Swapping residues in a minibinder against an EthD domain-containing protein

The target is an EthD domain-containing protein from leotiomyceta.

Target sequence: MPSYVTVVYPQGAKFNKDYYKSTHMPLVEAKWKQYGLKSWKVLYLPDDAPYTVEAILEFDNIGEFQTAASSPEAKEVLGDIENFSDKQPVIIAGDVAYSG

Starting binder sequence: MSFEELLREAKRYLRQVRREARRGSPDALSYFRIFENFLRRIWEQGGANNPEYLELFIIQIPLRPRFLRQIAEEERRRRNQ

The predicted pose of the binder on its target:
């Protein structure tokens, strides 16, 4: 069963979308593919939503994400956030309980 | 609050979160929200690349799902009694 990691950035953040697309997400893929990152997608959310940008990352299972998050590479991935967002993201993760 | 005080308080509240979680107490979620607020404040004071902050930020990611599941189970048991 796959697991999904949701990363959301608060509405109102000064968010550099070009950097996120061209630099950050490729960095995430390059560093975390070895830990089972299968795919990702990014959503630009409406102006009236509580968050402005959402990333959805797919892992084979929650243990692979936990390994990725505890890896030496995690500090590099997370430390890059200040280069495109002036606000801290919220990161939540879970196993798929069911799907349609 | 100074940067160093924010780090100390974040670590203090993380210990409280862990203690209450071992007891199965709903207070764990309350302390977790306080802990999260200290992490945000550290980030706002320029701590986004601080090694101690990054360790704390990484630790909090798996904790949130555990607490929400635990509290939902308690509420379900309460309703079924």
């Amino acid at each position: 069963m796959p697991s999904y990691v949701t990363v959301v950035y608060p509405q109102g953040a000064k968010f550099n979308k070009d950097y996120y697309k061209s630099t950050h997400m490729p960095l995430v893929e390059a560093k975390w593919k070895q830990y089972g990152l299968k795919s990702w997608k990014v959503l630009y959310l409406p102006d009236d939503a509580p968050y402005t940008v959402e990333a959805i990352l797919e892992f084979d299972n929650i243990g692979e994400f936990q390994t990725a998050a505890s890896s030496p590479e995690a500090k590099e991935v997370l430390g890059d956030i200040e280069n495109f967002s002036d606000k801290q993201p919220v990161i939540i993760a879970g196993d798929v309980a069911y799907s349609g | 609050m100074s940067f160093e005080e924010l780090l100390r308080e974040a670590k203090r509240y993380l210990r409280q979160v862990r203690r209450e979680a071992r007891r199965g107490s709903p207070d764990a979620l309350s302390y977790f929200r306080i802990f999260e607020n200290f992490l945000r404040r550290i980030w706002e004071q320029g701590g986004a690349n601080n090694p101690e902050y990054l360790e704390l930020f990484i630790i909090q990611i798996p904790l949130r799902p555990r607490f929400l599941r635990q509290i939902a189970e308690e509420e379900r048991r309460r309703r079924n009694q």

All structures and binding outcomes here are computed predictions, untested by experiment.

Q: Do the swaps E36A and L39K weaken the starting binder's predicted interaction with the target?

A: Yes, greatly, and no reliable bound structure emerges. Both sit in the binder's second helix, where Glu36 has no steady target contact and Leu39 only grazes target Gln88, so contacts do not explain the loss. The starting design remains the baseline, the best so far, on which each round builds.

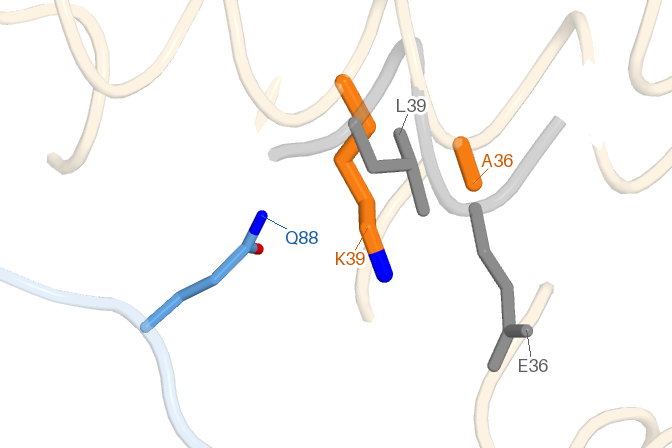
E36A and L39K with target Gln88, showing old side chains in gray, new ones in orange and target residues in blue. In every panel, a dashed line is a polar contact in that particular model; the text counts only contacts that most of the models share.

Q: Is predicted binding diminished with L54H and F57L?

A: Yes, diminished. In the binder's third helix, Leu54 rests against target Lys75 and Leu78, and Phe57 against target Leu78, Gln88 and Ile91. His54 keeps only Leu78, Leu57 merely brushes Gln88, and binder Glu55 loses its salt bridge to Lys75. Thinner nonpolar packing is a likely cause, though either swap could be responsible.

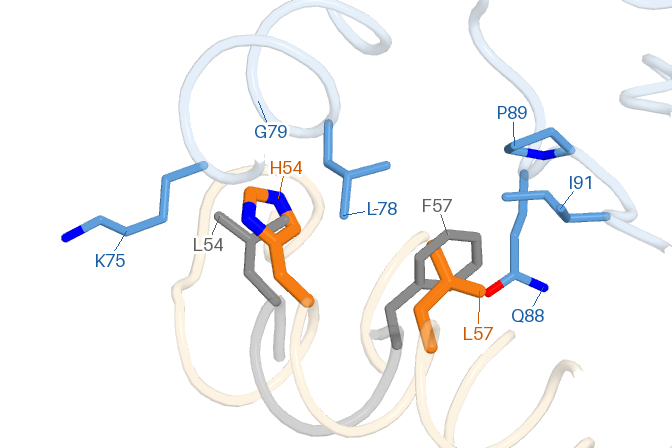
L54H and F57L with target Lys75, Leu78, Gln88 and Ile91.

Q: Would you expect A48H and F57L to loosen the binder's hold?

A: Yes, the modelled hold loosens sharply, leaving the binder's placement uncertain. Ala48, in a binder loop, lies against target Glu82. Histidine may crowd that spot, while leucine at 57 offers less packing surface, but the two effects cannot be separated.

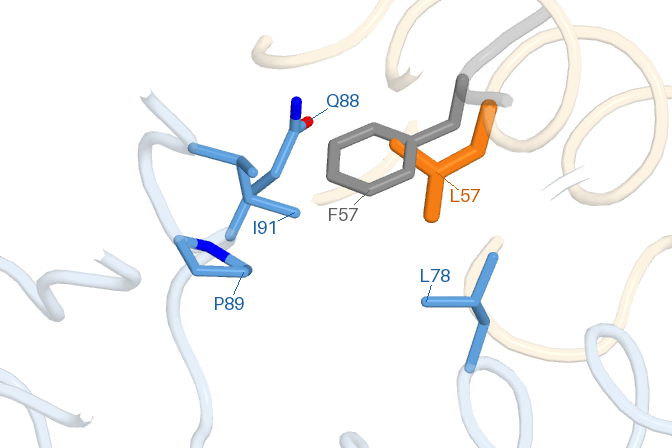
F57L with target Leu78, Gln88, Pro89 and Ile91.

Q: Weaker or stronger: the binder with F57D and I61V?

A: Much weaker in the prediction, with no dependable complex. Binder Phe57 and Ile61 together cover target Phe65, Leu78 and Ile91. Aspartate brings a charge to this greasy patch and valine shortens the reach; either could undermine the packing.

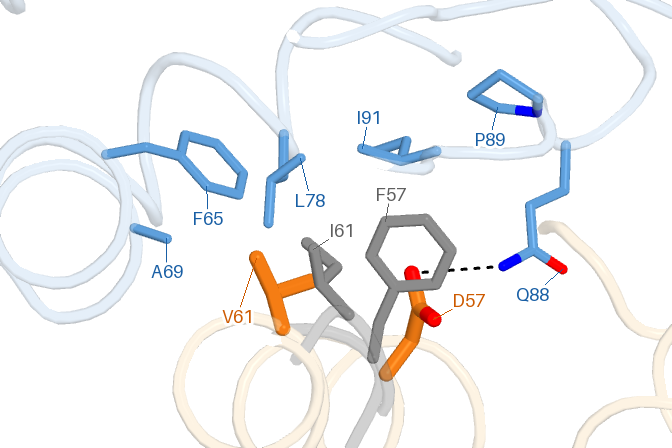
F57D and I61V with target Phe65, Leu78 and Ile91.

Q: How does F57H affect predicted affinity?

A: Affinity decreases. Binder His57 keeps target Leu78 but loses Gln88 and Ile91, and neighbouring Ile58 shifts from target Leu78 to Ala74. This lone swap suggests that a smaller, more polar ring suits the patch less well than phenylalanine.

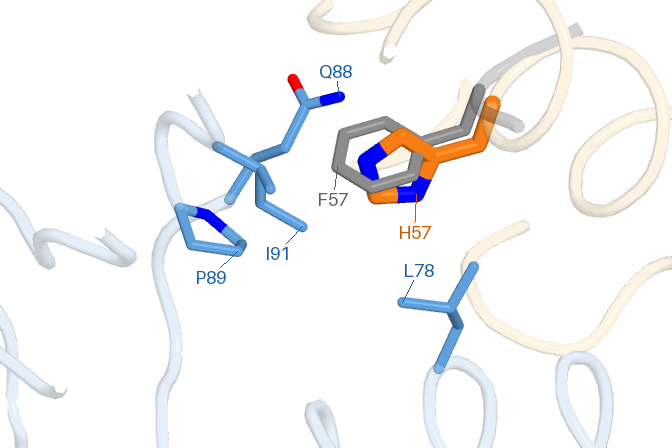
F57H with target Leu78, Gln88, Pro89 and Ile91.

Q: Is the variant with Y53F and L54K predicted to bind worse than the baseline?

A: Yes, far worse, and it cannot be placed with confidence. Phenylalanine lacks the hydroxyl of binder Tyr53, which hydrogen-bonds to target Gln88. Lysine at 54 would put a positive charge beside target Lys75 and Leu78. Both changes are plausible liabilities.

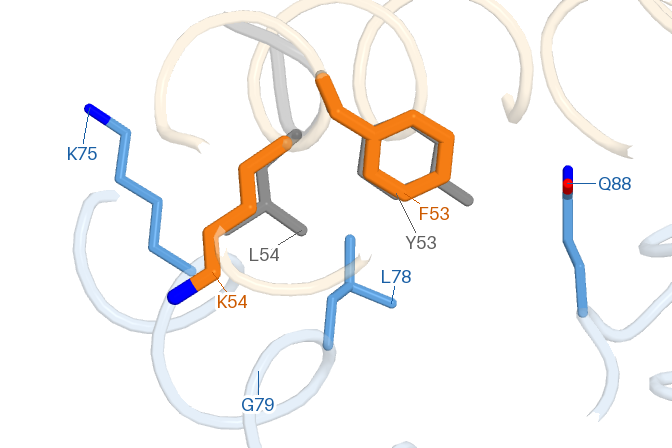
Y53F and L54K with target Lys75, Leu78 and Gln88.

Q: Do A48G and I61L weaken the modelled interaction?

A: Yes, they weaken it. Binder Gly48 only skims target Leu78, Gly79 and Glu82. Binder Leu61 keeps target Ile91 but loses Phe65, and binder Ile58 leaves target Ala69. Isoleucine's branching may fit better at 61, though this round does not isolate it.

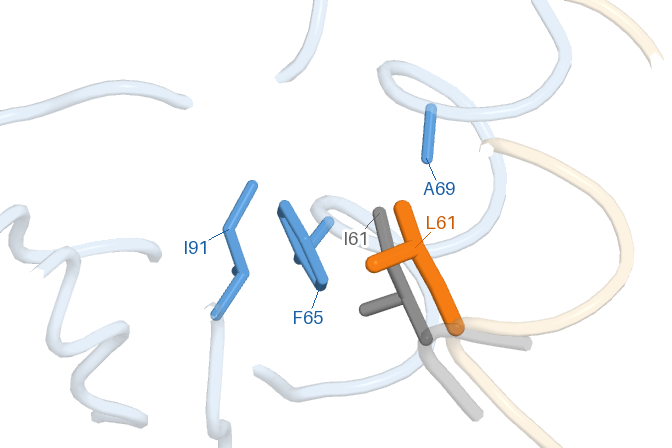
I61L with target Phe65, Ala69 and Ile91.

Q: Is predicted binding diminished with E55Y and R64E?

A: Yes, severely, with no trustworthy bound arrangement. Tyrosine cannot replace the salt bridge from binder Glu55 to target Lys75, which may matter. However, the charge reversal at binder Arg64, in faint contact with target Ile92, could also contribute.

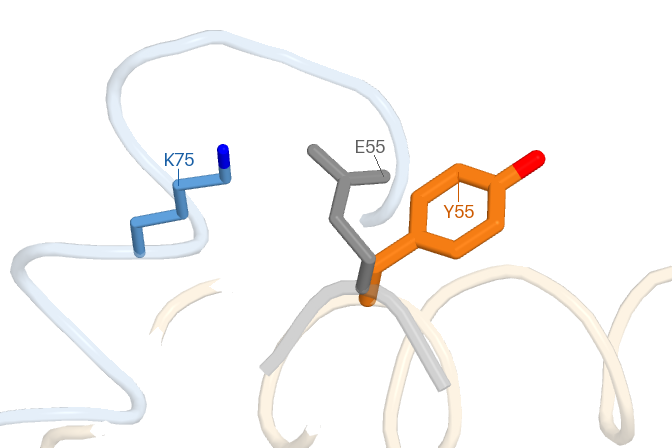
E55Y with target Lys75, the variant overlaid on the earlier design's pose.

Q: Would you expect W43F and A48G to loosen the binder's hold?

A: No, the predicted hold tightens. In the binder's second helix, Phe43 keeps tryptophan's contacts with target Ile81, Glu82, Asp86, Lys87 and Gln88. Binder Gly48 makes a backbone hydrogen bond to Glu82, while binder Asn49 loses a hydrogen bond to it, and binder Phe57 gains target Pro89. A smaller ring and a more flexible loop may let the binder settle better. Both swaps enter the baseline.

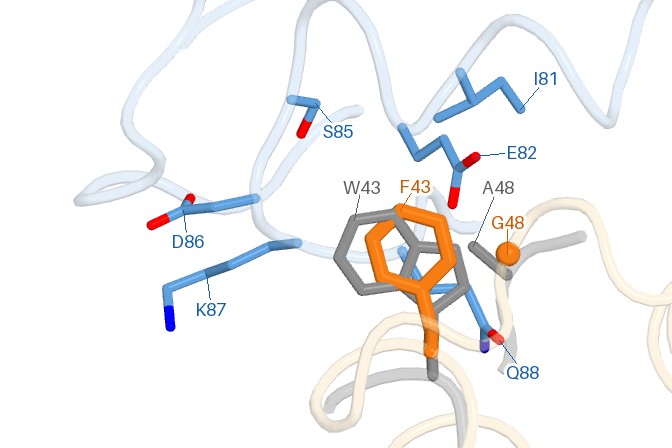
W43F and A48G with target Ile81, Glu82, Asp86, Lys87 and Gln88.

Q: Weaker or stronger: the binder with P62L?

A: Stronger, as modelled. Binder Pro62 has no lasting target contact, whereas Leu62 leans on target Gln66. Elsewhere, binder Glu44 gains a salt bridge to target Lys87 and binder Ile61 reaches target Leu78, although binder Phe57 loses target Ile91. Proline interrupts helical hydrogen bonding, so leucine probably steadies the third helix as well as adding surface. The swap is kept.

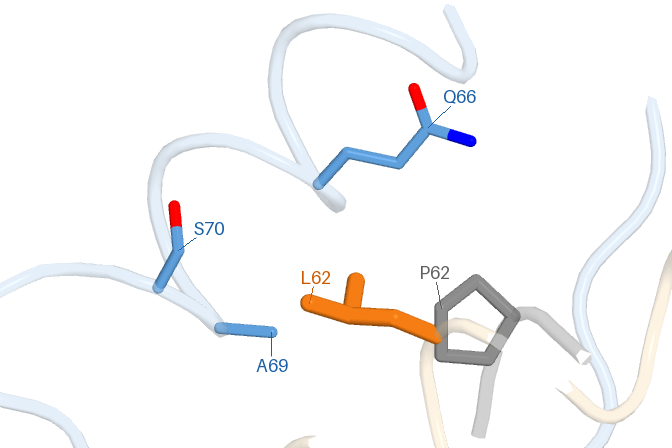
P62L with target Gln66, Ala69 and Ser70.

Q: What does P51E do to predicted affinity?

A: It has no discernible effect. Binder Pro51, early in the third helix, hardly meets target Lys75; Glu51 lies against it and forms a salt bridge. The cost of drawing charges out of water may cancel the gain. The baseline stands.

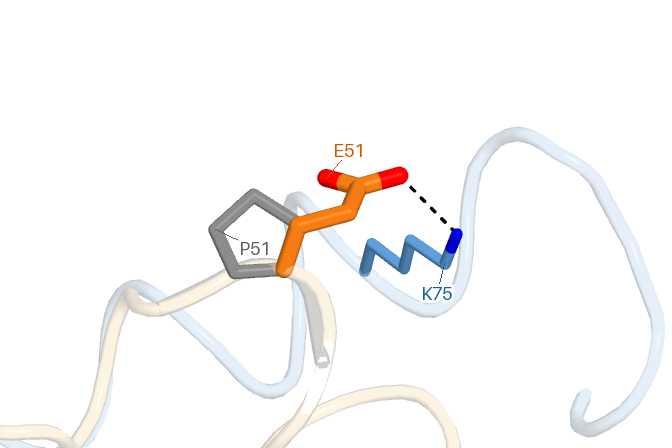
P51E with target Lys75.

Q: Is the variant with L54M and I58K predicted to bind worse than the baseline?

A: Yes, much worse. Both binder positions lose target Leu78: Met54 retains target Lys75 and Gly79, and Lys58 just grazes target Ala69 and Ser70. Binder Glu55 also loses its bridge to Lys75, and new hydrogen bonds from binder Asn49 do not compensate. Uncovering Leu78 and introducing a charge nearby probably account for much of the drop.

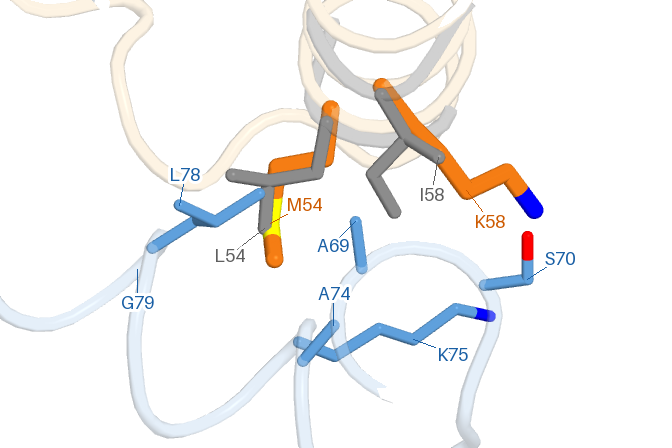
L54M and I58K with target Ala69, Ser70, Lys75 and Leu78.

Q: Do E55D and P65I weaken the computed interaction?

A: No, it tightens. Binder Asp55 keeps the salt bridge to target Lys75, though it loses glutamate's packing. Binder Ile65, replacing a proline without steady contacts, nestles against target Ile62, Phe65, Gln66 and Ala93. Binder Phe57 regains target Ile91, and binder Arg64 meets target Ile92. The longer nonpolar face on the third helix is a plausible reason, but neither swap is tested alone. Both join the baseline.

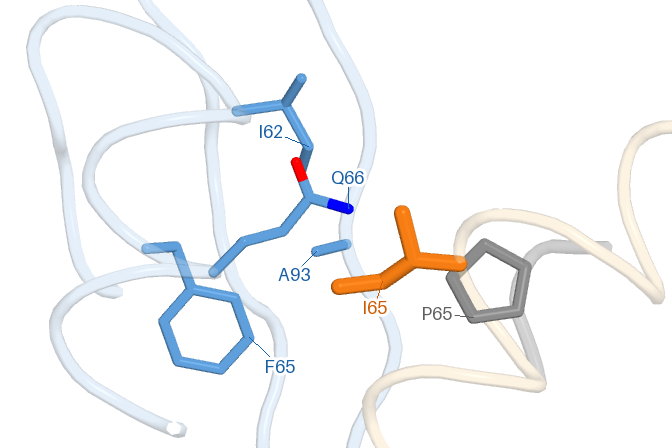
P65I with target Ile62, Phe65, Gln66 and Ala93.

Q: Is predicted binding diminished with F57L and R69Q?

A: No, it is about the same. Binder Leu57 keeps target Leu78 but gives up Gln88, Pro89 and Ile91, and binder Gln69 lacks arginine's salt bridge to target Asp95. The contacts do not explain this tolerance. F57L appeared in two earlier losing pairs, so perhaps the extended interface now depends less on that ring. Neither swap is kept.

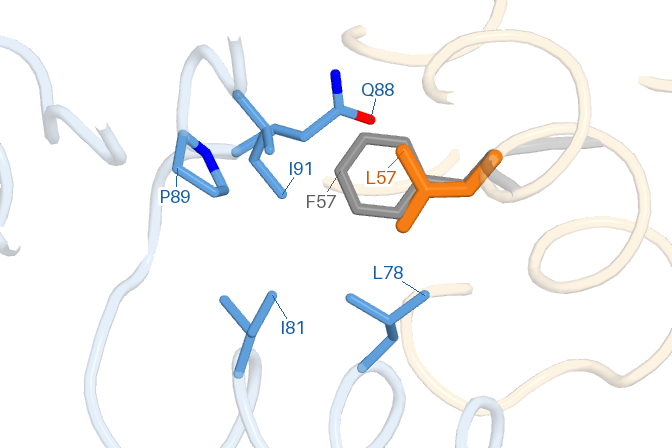
F57L with target Leu78, Ile81, Gln88, Pro89 and Ile91.

Q: Would you expect F3L and N49K to loosen the binder's hold?

A: No, the expected hold is essentially unchanged. Position 3, in the binder's first helix, makes no stable target contact either way. In the loop, binder Lys49 trades asparagine's backbone hydrogen bond to target Glu82 for packing and a salt bridge, and hydrogen-bonds to target Asn83. Binder Phe57 loses target Ile91, so gains and losses may balance. The baseline stays.

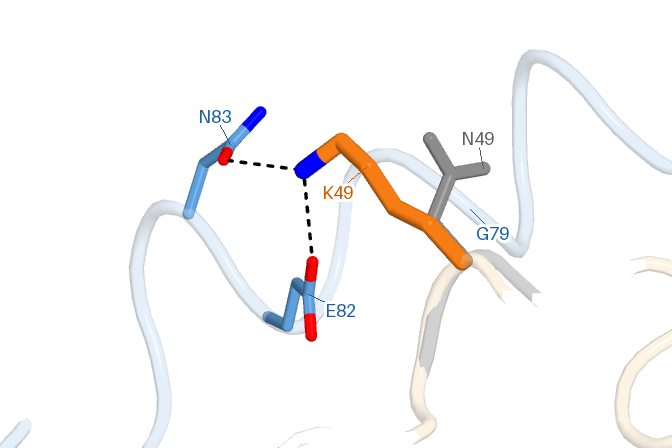
N49K with target Gly79, Glu82 and Asn83.

Q: Weaker or stronger: the binder with L39Q and N49K?

A: Neither, by prediction. Binder Gln39 turns leucine's slight contact with target Gln88 into a hydrogen bond. Binder Lys49 again engages target Glu82 and Asn83, and also bonds to the backbone of Gly79. These polar links may simply replace bonds to water. Both swaps are set aside.

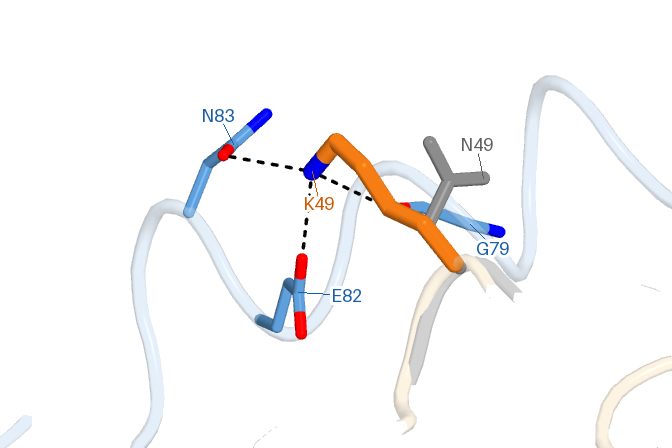
N49K alongside target Gly79, Glu82 and Asn83.

Q: How do G47H and P51E affect predicted affinity?

A: There is no discernible effect. Binder loop position 47 only brushes target Glu82 as either residue, while binder Glu51 again pairs with target Lys75. Binder Asn49 and Ile58 gain target Gly79 and Lys75 respectively, and binder Arg64 loses target Ile92. A second acidic partner for Lys75 seems to add little, and the baseline is retained.

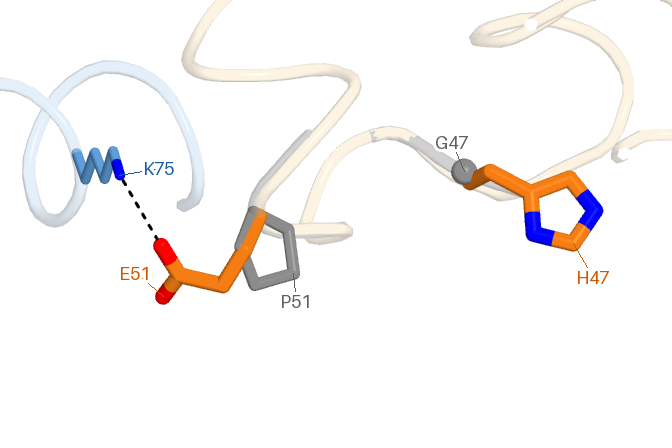
G47H and P51E with target Lys75.

The best design overall carries W43F, A48G, E55D, P62L and P65I. It is predicted to bind far better than the starting design, with a confidently modelled interface.

Final binder sequence: MSFEELLREAKRYLRQVRREARRGSPDALSYFRIFENFLRRIFEQGGGNNPEYLDLFIIQILLRIRFLRQIAEEERRRRNQ

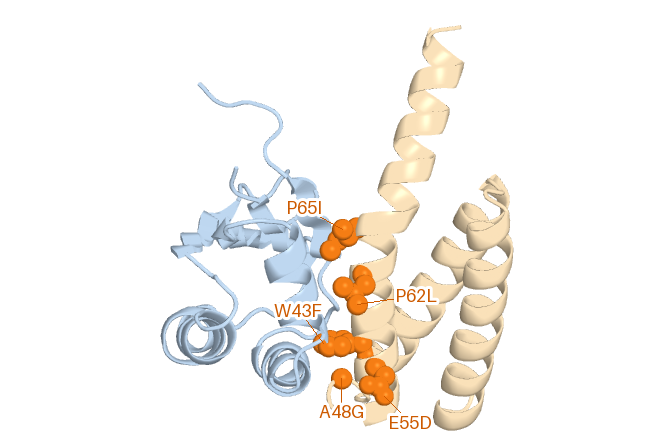
The whole final complex, with the target pale blue, the binder pale orange and side chains that differ from the start as orange spheres.

The predictions favor a long nonpolar face on the binder's third helix. Leu54, Phe57, Ile58 and Ile61 cover the patch around target Leu78 and Ile91, while binder Leu62 and Ile65, in place of prolines, extend the coverage to target Ile62, Gln66 and Ala93. Leucine at binder position 57 is tolerated only in a design that has this extension.

Around that core, the favored binder has an aromatic Phe43, a Gly48 whose backbone bonds to target Glu82, a Tyr53 that hydrogen-bonds to target Gln88, and an acidic residue at 55 facing target Lys75. Extra polar contacts from binder positions 39, 49 and 51 bring no evident predicted gain. The predictions argue against charged or polar side chains at 54, 57 and 58, and more tentatively against bulk at 48 or a reshaped side chain at 61, although most of these warnings rest on paired swaps.